User: The target is an LptE family protein from Prosthecochloris.

Target sequence: MNRLAALPIMLCMLMLMQGCYSFHGGSVPAHITTVAVPLFEDRTGAGVSQLTVDFTEQLIRHIEARSRLQVGPNRDRTDAVVEAEMTSFTDESSQLSSETERALTNRITIVVHARFLDNTTRKPLFPRTSFTGFADYASGDFPGQQKAIDAAVDQITEDLFNRMISIW

Starting minibinder: WHHFQQLLKRLRRLLILKQQMKEQIKRNKKKLKKLKKKLKRKNSKKVKIQVIRVQKQIKQQKQIVIRLQIQITIIIIIIIN

Structure prediction before any mutation:
């Protein structure tokens, strides 16, 4: 048994194992292998433009981890493009104390609109669709506020990714 | 080995995001230039508010680019060490 012959066999087995982890992307048309994810636009007017980076990075992580699609930097040279914008960000009281009329909880609500375009057929894979995420936090709890924002971002990126790879 | 690959993937993502934010800043600077021309012609309160809003957004975007650059630098230092 030659040790030099075992190296190529081991590399083949590692490649096969890598392929198994990427098995989940069956609903996207087979001719689409690359996708561009332009940075989300901030259209909220709420001074939260930093969230656009968070949205974009998390969506790319979902795509690279949970599908066979590869994210390309150039929208003109990829098979598909997902275009998204954050259209609303609100942080409002959701529950008030009846004794003091102070807020007990606040609700973070974020709305993103996105569309998914097939560059190879020039048809939309899905039209401009709204995605909403929300979470409550205890009023005045600033670490809780950040967790609520993160939860809303996670809800939206999960829903958007699932819509991109939908079996429907 | 796997951890190193994950750092490289994150580095690539951050570089792409930095470039895309710079492109958004370019577009907003062009928009600002058009709005300032319109303000000179029309001198309306509505256009003045739009100018201020775009100026604020460009400032935010520049700060985000700096933050991304810091994150990129930290990852490069980790990789080299």
């Amino acid at each position: 048994m030659n040790r030099l012959a075992a190296l190529p066999i081991m590399l083949c087995m590692l490649m096969l194992m890598q392929g198994c982890y990427s098995f989940h992307g069956g609903s996207v048309p087979a001719h689409i292998t690359t996708v561009a994810v332009p940075l989300f636009e901030d259209r909220t007017g709420a001074g939260v433009s930093q969230l656009t980076v968070d949205f974009t990075e998390q969506l790319i992580r979902h795509i690279e981890a949970r599908s066979r699609l590869q994210v390309g930097p150039n929208r003109d040279r990829t098979d598909a493009v997902v275009e998204a914008e954050m259209t609303s960000f609100t942080d409002e009281s959701s529950q008030l104390s009846s004794e003091t009329e102070r807020a007990l909880t606040n609700r973070i609500t974020i709305v993103v609109h996105a569309r998914f375009l097939d560059n190879t057929t020039r048809k939309p894979l899905f039209p401009r669709t709204s995605f909403t995420g929300f979470a409550d936090y205890a009023s005045g709890d600033f670490p809780g506020q950040q967790k609520a924002i993160d939860a809303a971002v996670d809800q939206i990126t999960e829903d958007l990714f699932n819509r991109m790879i939908s079996i429907w | 080995w796997h951890h190193f690959q994950q750092l490289l993937k994150r580095l690539r993502r951050l570089l792409i995001l930095k470039q895309q934010m710079k492109e958004q800043i370019k577009r907003n600077k062009k928009k600002l230039k058009k709005l300032k021309k319109k303000l000179k012609r029309k001198n309306s309160k509505k256009v003045k508010i739009q100018v201020i809003r775009v100026q604020k957004q460009i400032k935010q975007q520049k700060q985000i680019v700096i933050r991304l650059q810091i994150q990129i630098t930290i990852i490069i230092i980790i990789i080299i060490n």

Every structure and binding outcome here comes from computation, not experiment.

The first round changes the binder's glutamine 60 to threonine and leucine 68 to valine. Gln60 rests on target Gly47 and hydrogen-bonds to Ser49, while Leu68 grazes target Val53. Does this loosen the binder's hold?

Reply: Yes, the predicted hold is greatly reduced, and no reliable binding arrangement emerges. Both replacements are shorter and beta-branched, which may cost reach and helix stability. The starting design remains the current lead.

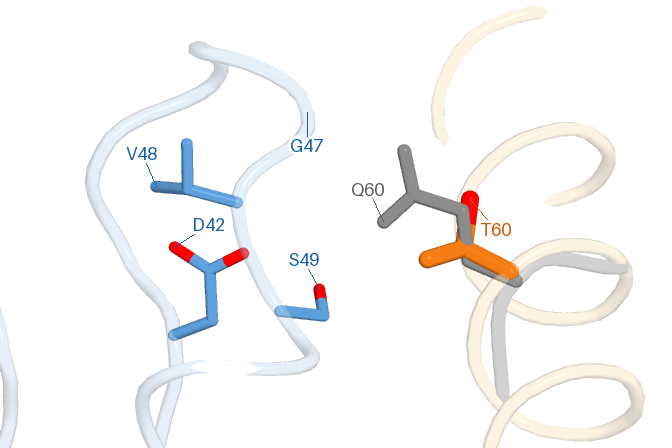
Glutamine 60 to threonine, overlaid on the earlier pose near Gly47 and Ser49, with the old side chain gray, the new one orange and target residues blue. Here and below, any dashes link polar atoms that lie close in one sampled model; the description keeps to bonds found in a majority of the models.

User: Rate glutamine 24 to tyrosine plus leucine 68 to methionine for affinity. Binder Gln24 lies against target Leu39 and hydrogen-bonds to the backbone of Leu39 and Phe40; Leu68 brushes target Val53.

Reply: Null, most likely, so neither is kept. Tyr24 still touches Leu39 but hydrogen-bonds to target Glu41 instead, and Met68 settles against Val53. Binder Ile16, Gln57 and Gln60 lose contacts, so gains and losses may cancel.

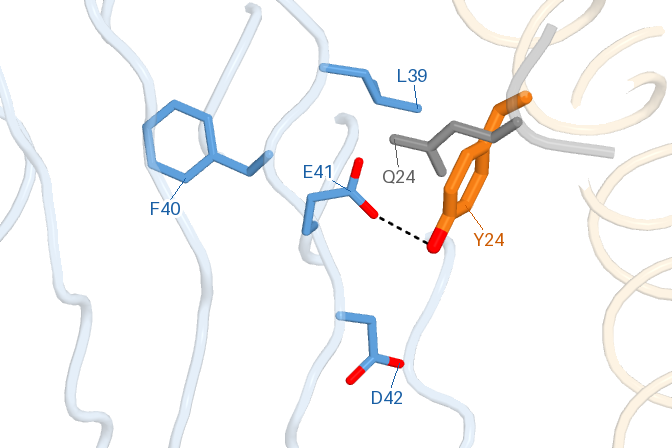
Glutamine 24 to tyrosine, beside target Leu39, Phe40 and Glu41.

User: Do lysine 9 to leucine and glutamine 20 to arginine impair binding? Binder Lys9 has no lasting target contact. Gln20 sits against target Pro38 and Leu39, hydrogen-bonding to Leu39's backbone.

Reply: Yes, predicted binding is severely impaired, with no trustworthy pose. Arginine may be too long for that spot against the target's loop, though the paired mutation prevents firm blame.

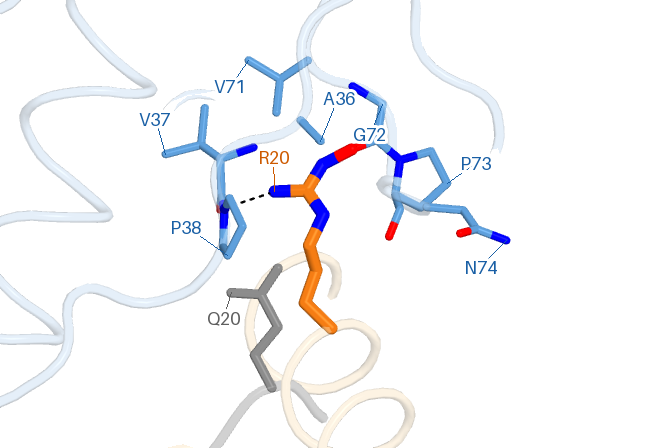
Glutamine 20 to arginine, near target Val37, Pro38 and Pro73.

User: Binder Arg67 only skims target Gln50. Is arginine 67 to histidine bad news?

Reply: Yes, it is bad news for predicted binding. His67 finds no stable partner, and binder Ile16 leaves target Pro73. So faint an original contact does not readily explain the decline.

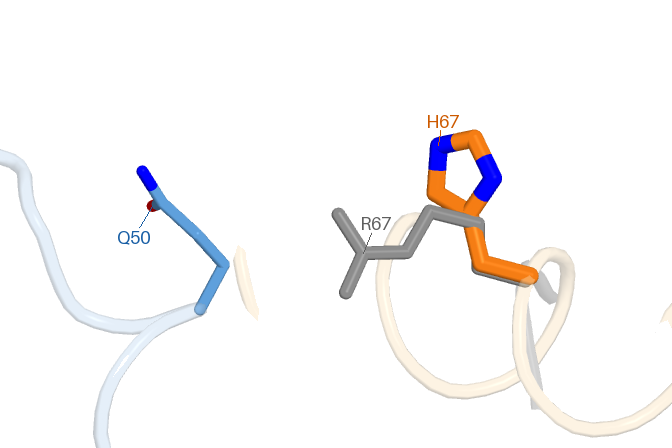
Arginine 67 to histidine, with target Gln50.

User: Take arginine 13 to alanine with glutamine 20 to glutamate. Binder Arg13 lies along target Ile60 and Arg61 and forms a salt bridge with Glu64; Gln20 meets target Pro38 and Leu39. Does the grip weaken?

Reply: Yes, the modelled grip weakens sharply, and the binder cannot be placed reliably. Alanine offers neither arginine's charge nor its long nonpolar stem, a plausible cause, but this round cannot separate the mutations.

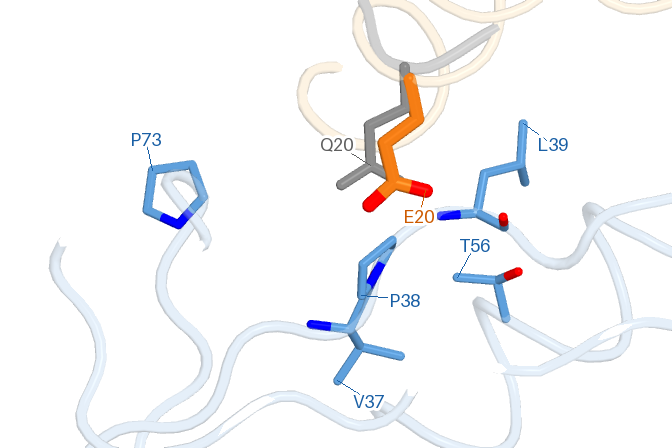
Glutamine 20 to glutamate, overlaid on the earlier pose near target Pro38 and Leu39.

User: How would you rate glutamine 20 to glutamate with glutamine 24 to arginine? Both binder glutamines touch target Leu39 and hydrogen-bond to its loop's backbone.

Reply: Strongly negative, by prediction, with no dependable complex. Arginine's side chain donates hydrogen bonds but cannot accept them, so it may match that backbone less well than an amide does.

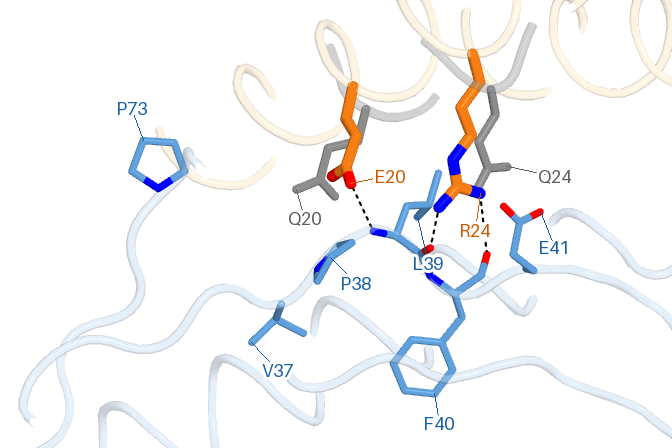
Glutamine 24 to arginine and glutamine 20 to glutamate, along target Pro38 through Glu41.

User: What about arginine 13 to lysine and glutamine 24 to asparagine? Binder Arg13 pairs with target Glu64, and Gln24 bonds to the Leu39 and Phe40 backbone. Is binding impaired?

Reply: Yes, computed binding drops steeply, leaving no credible pose. Lysine keeps the charge without arginine's broad bonding head, and asparagine keeps the amide on a shorter arm. Shape and reach probably matter at one or both positions.

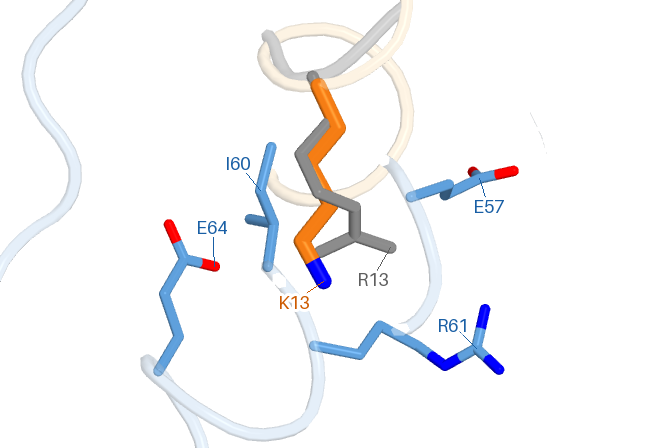
Arginine 13 to lysine, overlaid on the earlier pose near target Ile60, Arg61 and Glu64.

User: Binder Gln57 hydrogen-bonds to the backbone of target Asp42, and Gln60 engages target Gly47 and Ser49. Are glutamine 57 to glutamate and glutamine 60 to phenylalanine bad news?

Reply: Yes, very bad news in the prediction, which yields no convincing arrangement. Glutamate could be repelled by Asp42, and phenylalanine cannot supply the hydrogen bond to Ser49. Either might be responsible.

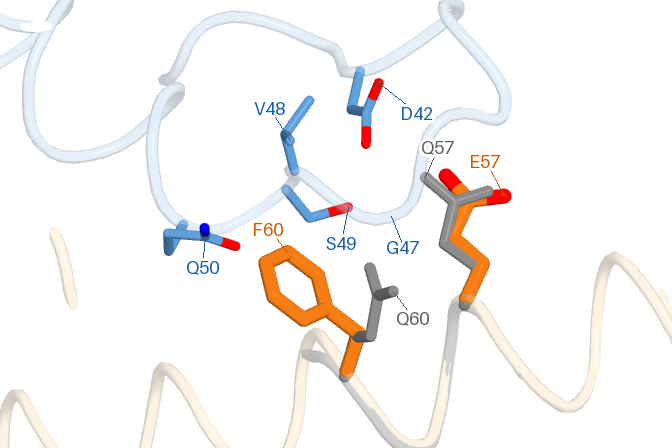
Glutamine 60 to phenylalanine and glutamine 57 to glutamate, overlaid on the earlier pose near target Asp42, Gly47 and Ser49.

User: Does arginine 13 to histidine alone reduce the hold? The binder's arginine touches target Ile60, Arg61 and Glu64.

Reply: Yes, the expected hold is reduced. His13 still touches Ile60 and Glu64, but a hydrogen bond replaces the salt bridge and the Arg61 contact disappears. Binder Gln57 and Gln60 also lose contacts. This suggests the site prefers arginine's length and charge together.

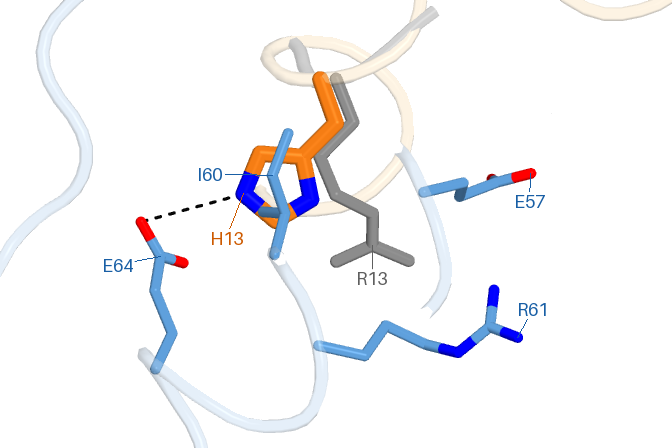
Arginine 13 to histidine, among target Ile60, Arg61 and Glu64.

User: Rate leucine 14 to histidine. Binder Leu14 makes only glancing contact with target Glu57.

Reply: Negative, most likely. His14 is just as marginal, yet binder Arg10 loses its salt bridge to Glu57, Ile16 leaves target Pro73, and Gln57 releases target Asp42. Leucine may help position the helix, though the local contacts don't establish that.

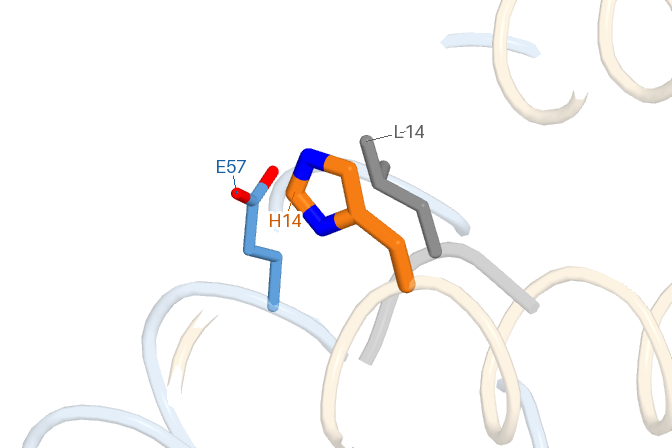
Leucine 14 to histidine, beside target Glu57.

User: Does arginine 67 to tyrosine impair binding? Again, the binder's arginine just reaches target Gln50.

Reply: Yes, predicted binding is heavily impaired, and the pose becomes unreliable. Both ring replacements fare poorly here, hinting that flexibility or charge matters, but the contacts leave the cause open.

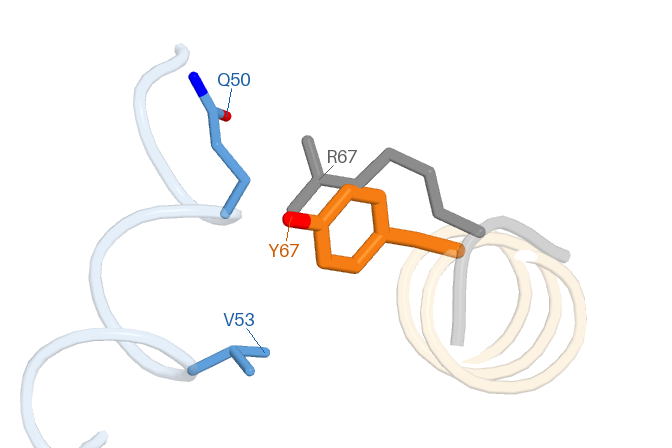
Arginine 67 to tyrosine, near target Gln50 and Val53.

User: Are glutamine 60 to leucine and leucine 68 to alanine bad news? Binder Gln60 contacts target Gly47 and Ser49, and Leu68 grazes target Val53.

Reply: Yes, the modelled binding is weaker, and the binder sits differently. Leu60 touches Ser49 without a hydrogen bond, while Ala68 has no steady contact. Glutamine's polar tip may help fix the pose, although every replacement for it comes with another mutation.

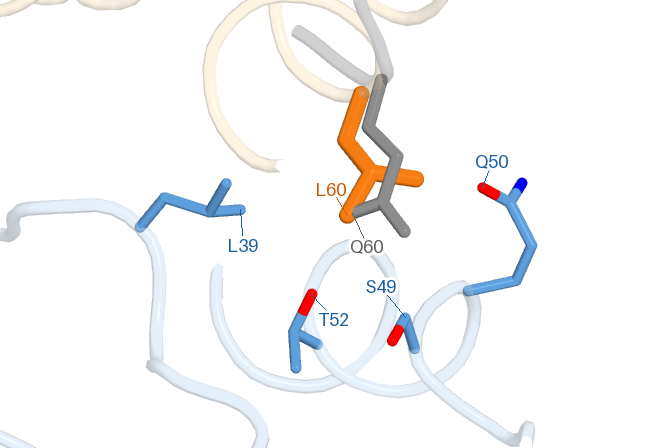
Glutamine 60 to leucine near target Ser49, Gln50 and Thr52, with the old binder overlaid on the new pose.

User: Does glutamine 20 to glutamate by itself loosen the hold? Binder Gln20 rests on target Pro38 and Leu39 and bonds to Leu39's backbone.

Reply: No, the predicted hold becomes firmer, making this the current lead. Glu20 keeps the Leu39 contact and backbone bond, though not Pro38. Binder Gln24 gains contact with target Glu41, while Arg12 loses its bond to target Val71's backbone. A carboxylate may accept the backbone hydrogen bond more strongly. The earlier losses with Glu20 therefore point toward its partners, Ala13 and Arg24.

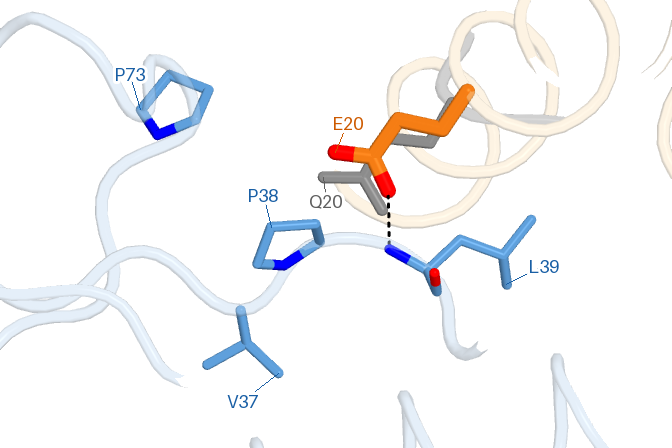
Glutamine 20 to glutamate, beside target Pro38 and Leu39.

User: Rate glutamate 20 to aspartate. Binder Glu20 touches target Leu39 and bonds to its backbone.

Reply: Null, most likely. Asp20 makes the same contacts, so either acid apparently reaches. The current lead keeps Glu20.

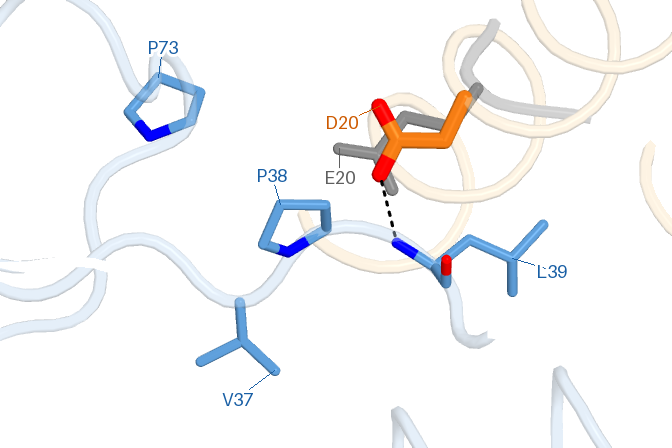
Glutamate 20 to aspartate, near target Pro38 and Leu39.

User: Does glutamate 20 to aspartate with glutamine 71 to arginine impair binding? Binder Glu20 holds target Leu39, while Gln71 has no regular target partner.

Reply: No, it improves predicted binding, and both mutations enter the current lead. Asp20 retains the Leu39 contacts, and binder Arg71 forms a salt bridge with target Glu57. Since aspartate alone makes little difference, the gain probably comes from that new charge pair.

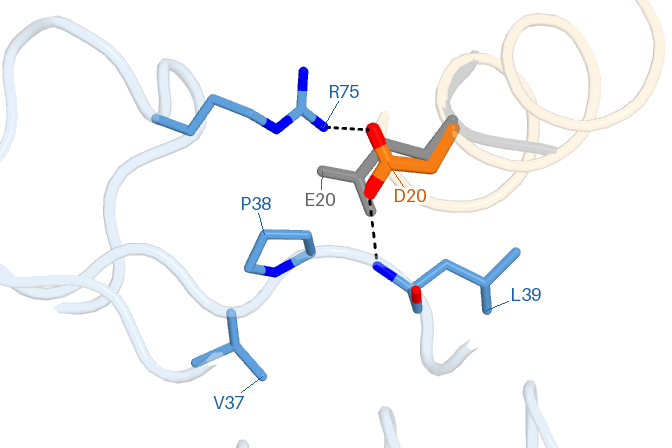
Glutamate 20 to aspartate near target Pro38 and Leu39, with the old binder overlaid on the new pose.

User: Are isoleucine 16 to tryptophan and leucine 17 to isoleucine bad news? Binder Ile16 leans on target Pro73, and Leu17 on target Thr56 and Glu57.

Reply: No, they are good news for predicted binding, and both join the current lead. Trp16 spreads over target Val71, Gly72 and Pro73, while Ile17 adds Val53 to its predecessor's contacts. Binder Arg12 gains a salt bridge with target Glu64, although Arg13 now lies near the like charge of target Arg61. Broader nonpolar coverage probably helps, but neither mutation can be credited separately.

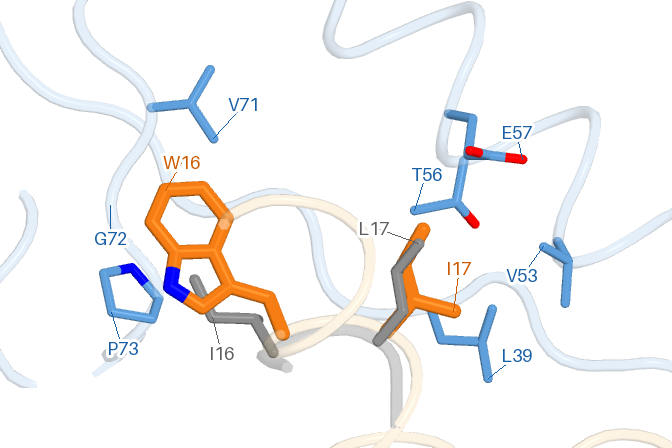
Leucine 17 to isoleucine and isoleucine 16 to tryptophan, with target Val53, Thr56, Glu57 and Val71 through Pro73.

User: Which design is best overall, and what does this target want?

Reply: The current lead, carrying Trp16, Ile17, Asp20 and Arg71, is predicted to bind far better than the start, with a confidently modelled interface.

Its sequence is: WHHFQQLLKRLRRLLWIKQDMKEQIKRNKKKLKKLKKKLKRKNSKKVKIQVIRVQKQIKQQKQIVIRLQIRITIIIIIIIN

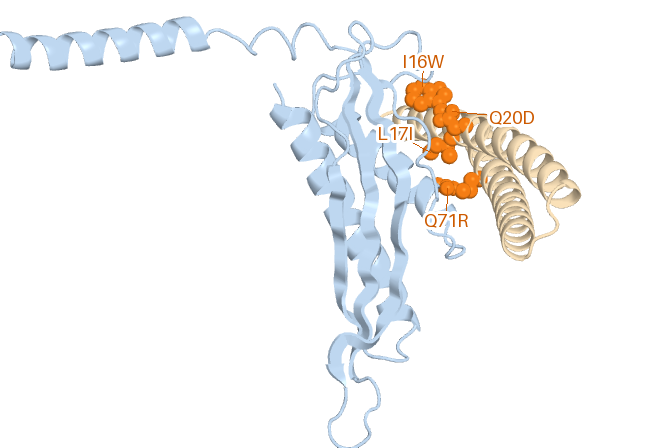
The final complex, target pale blue and binder pale orange, with side chains that differ from the start as orange spheres.

On the binder's first helix, the predictions favor an acid at 20 and glutamine at 24 to hydrogen-bond with the backbone of the target's Leu39 loop, supported by Met21 against Leu39 and Arg27 paired with Glu41. They favor arginines at 12 and 13 facing target Glu64. Tryptophan at 16 and isoleucine at 17, as a pair, cover the target's Pro73 loop and the helix around Thr56.

On the second helix, they favor glutamine at 60 bonding to target Gly47 and Ser49, Ile64 against Ser49 and Gln50, and arginine at 71 meeting target Glu57.

They disfavor histidine at binder positions 13 or 14 and rings replacing Arg67. With less certainty, because these appear only in paired mutations, they also argue against alanine or lysine at 13, arginine at 20, arginine or asparagine at 24, and giving up Gln60.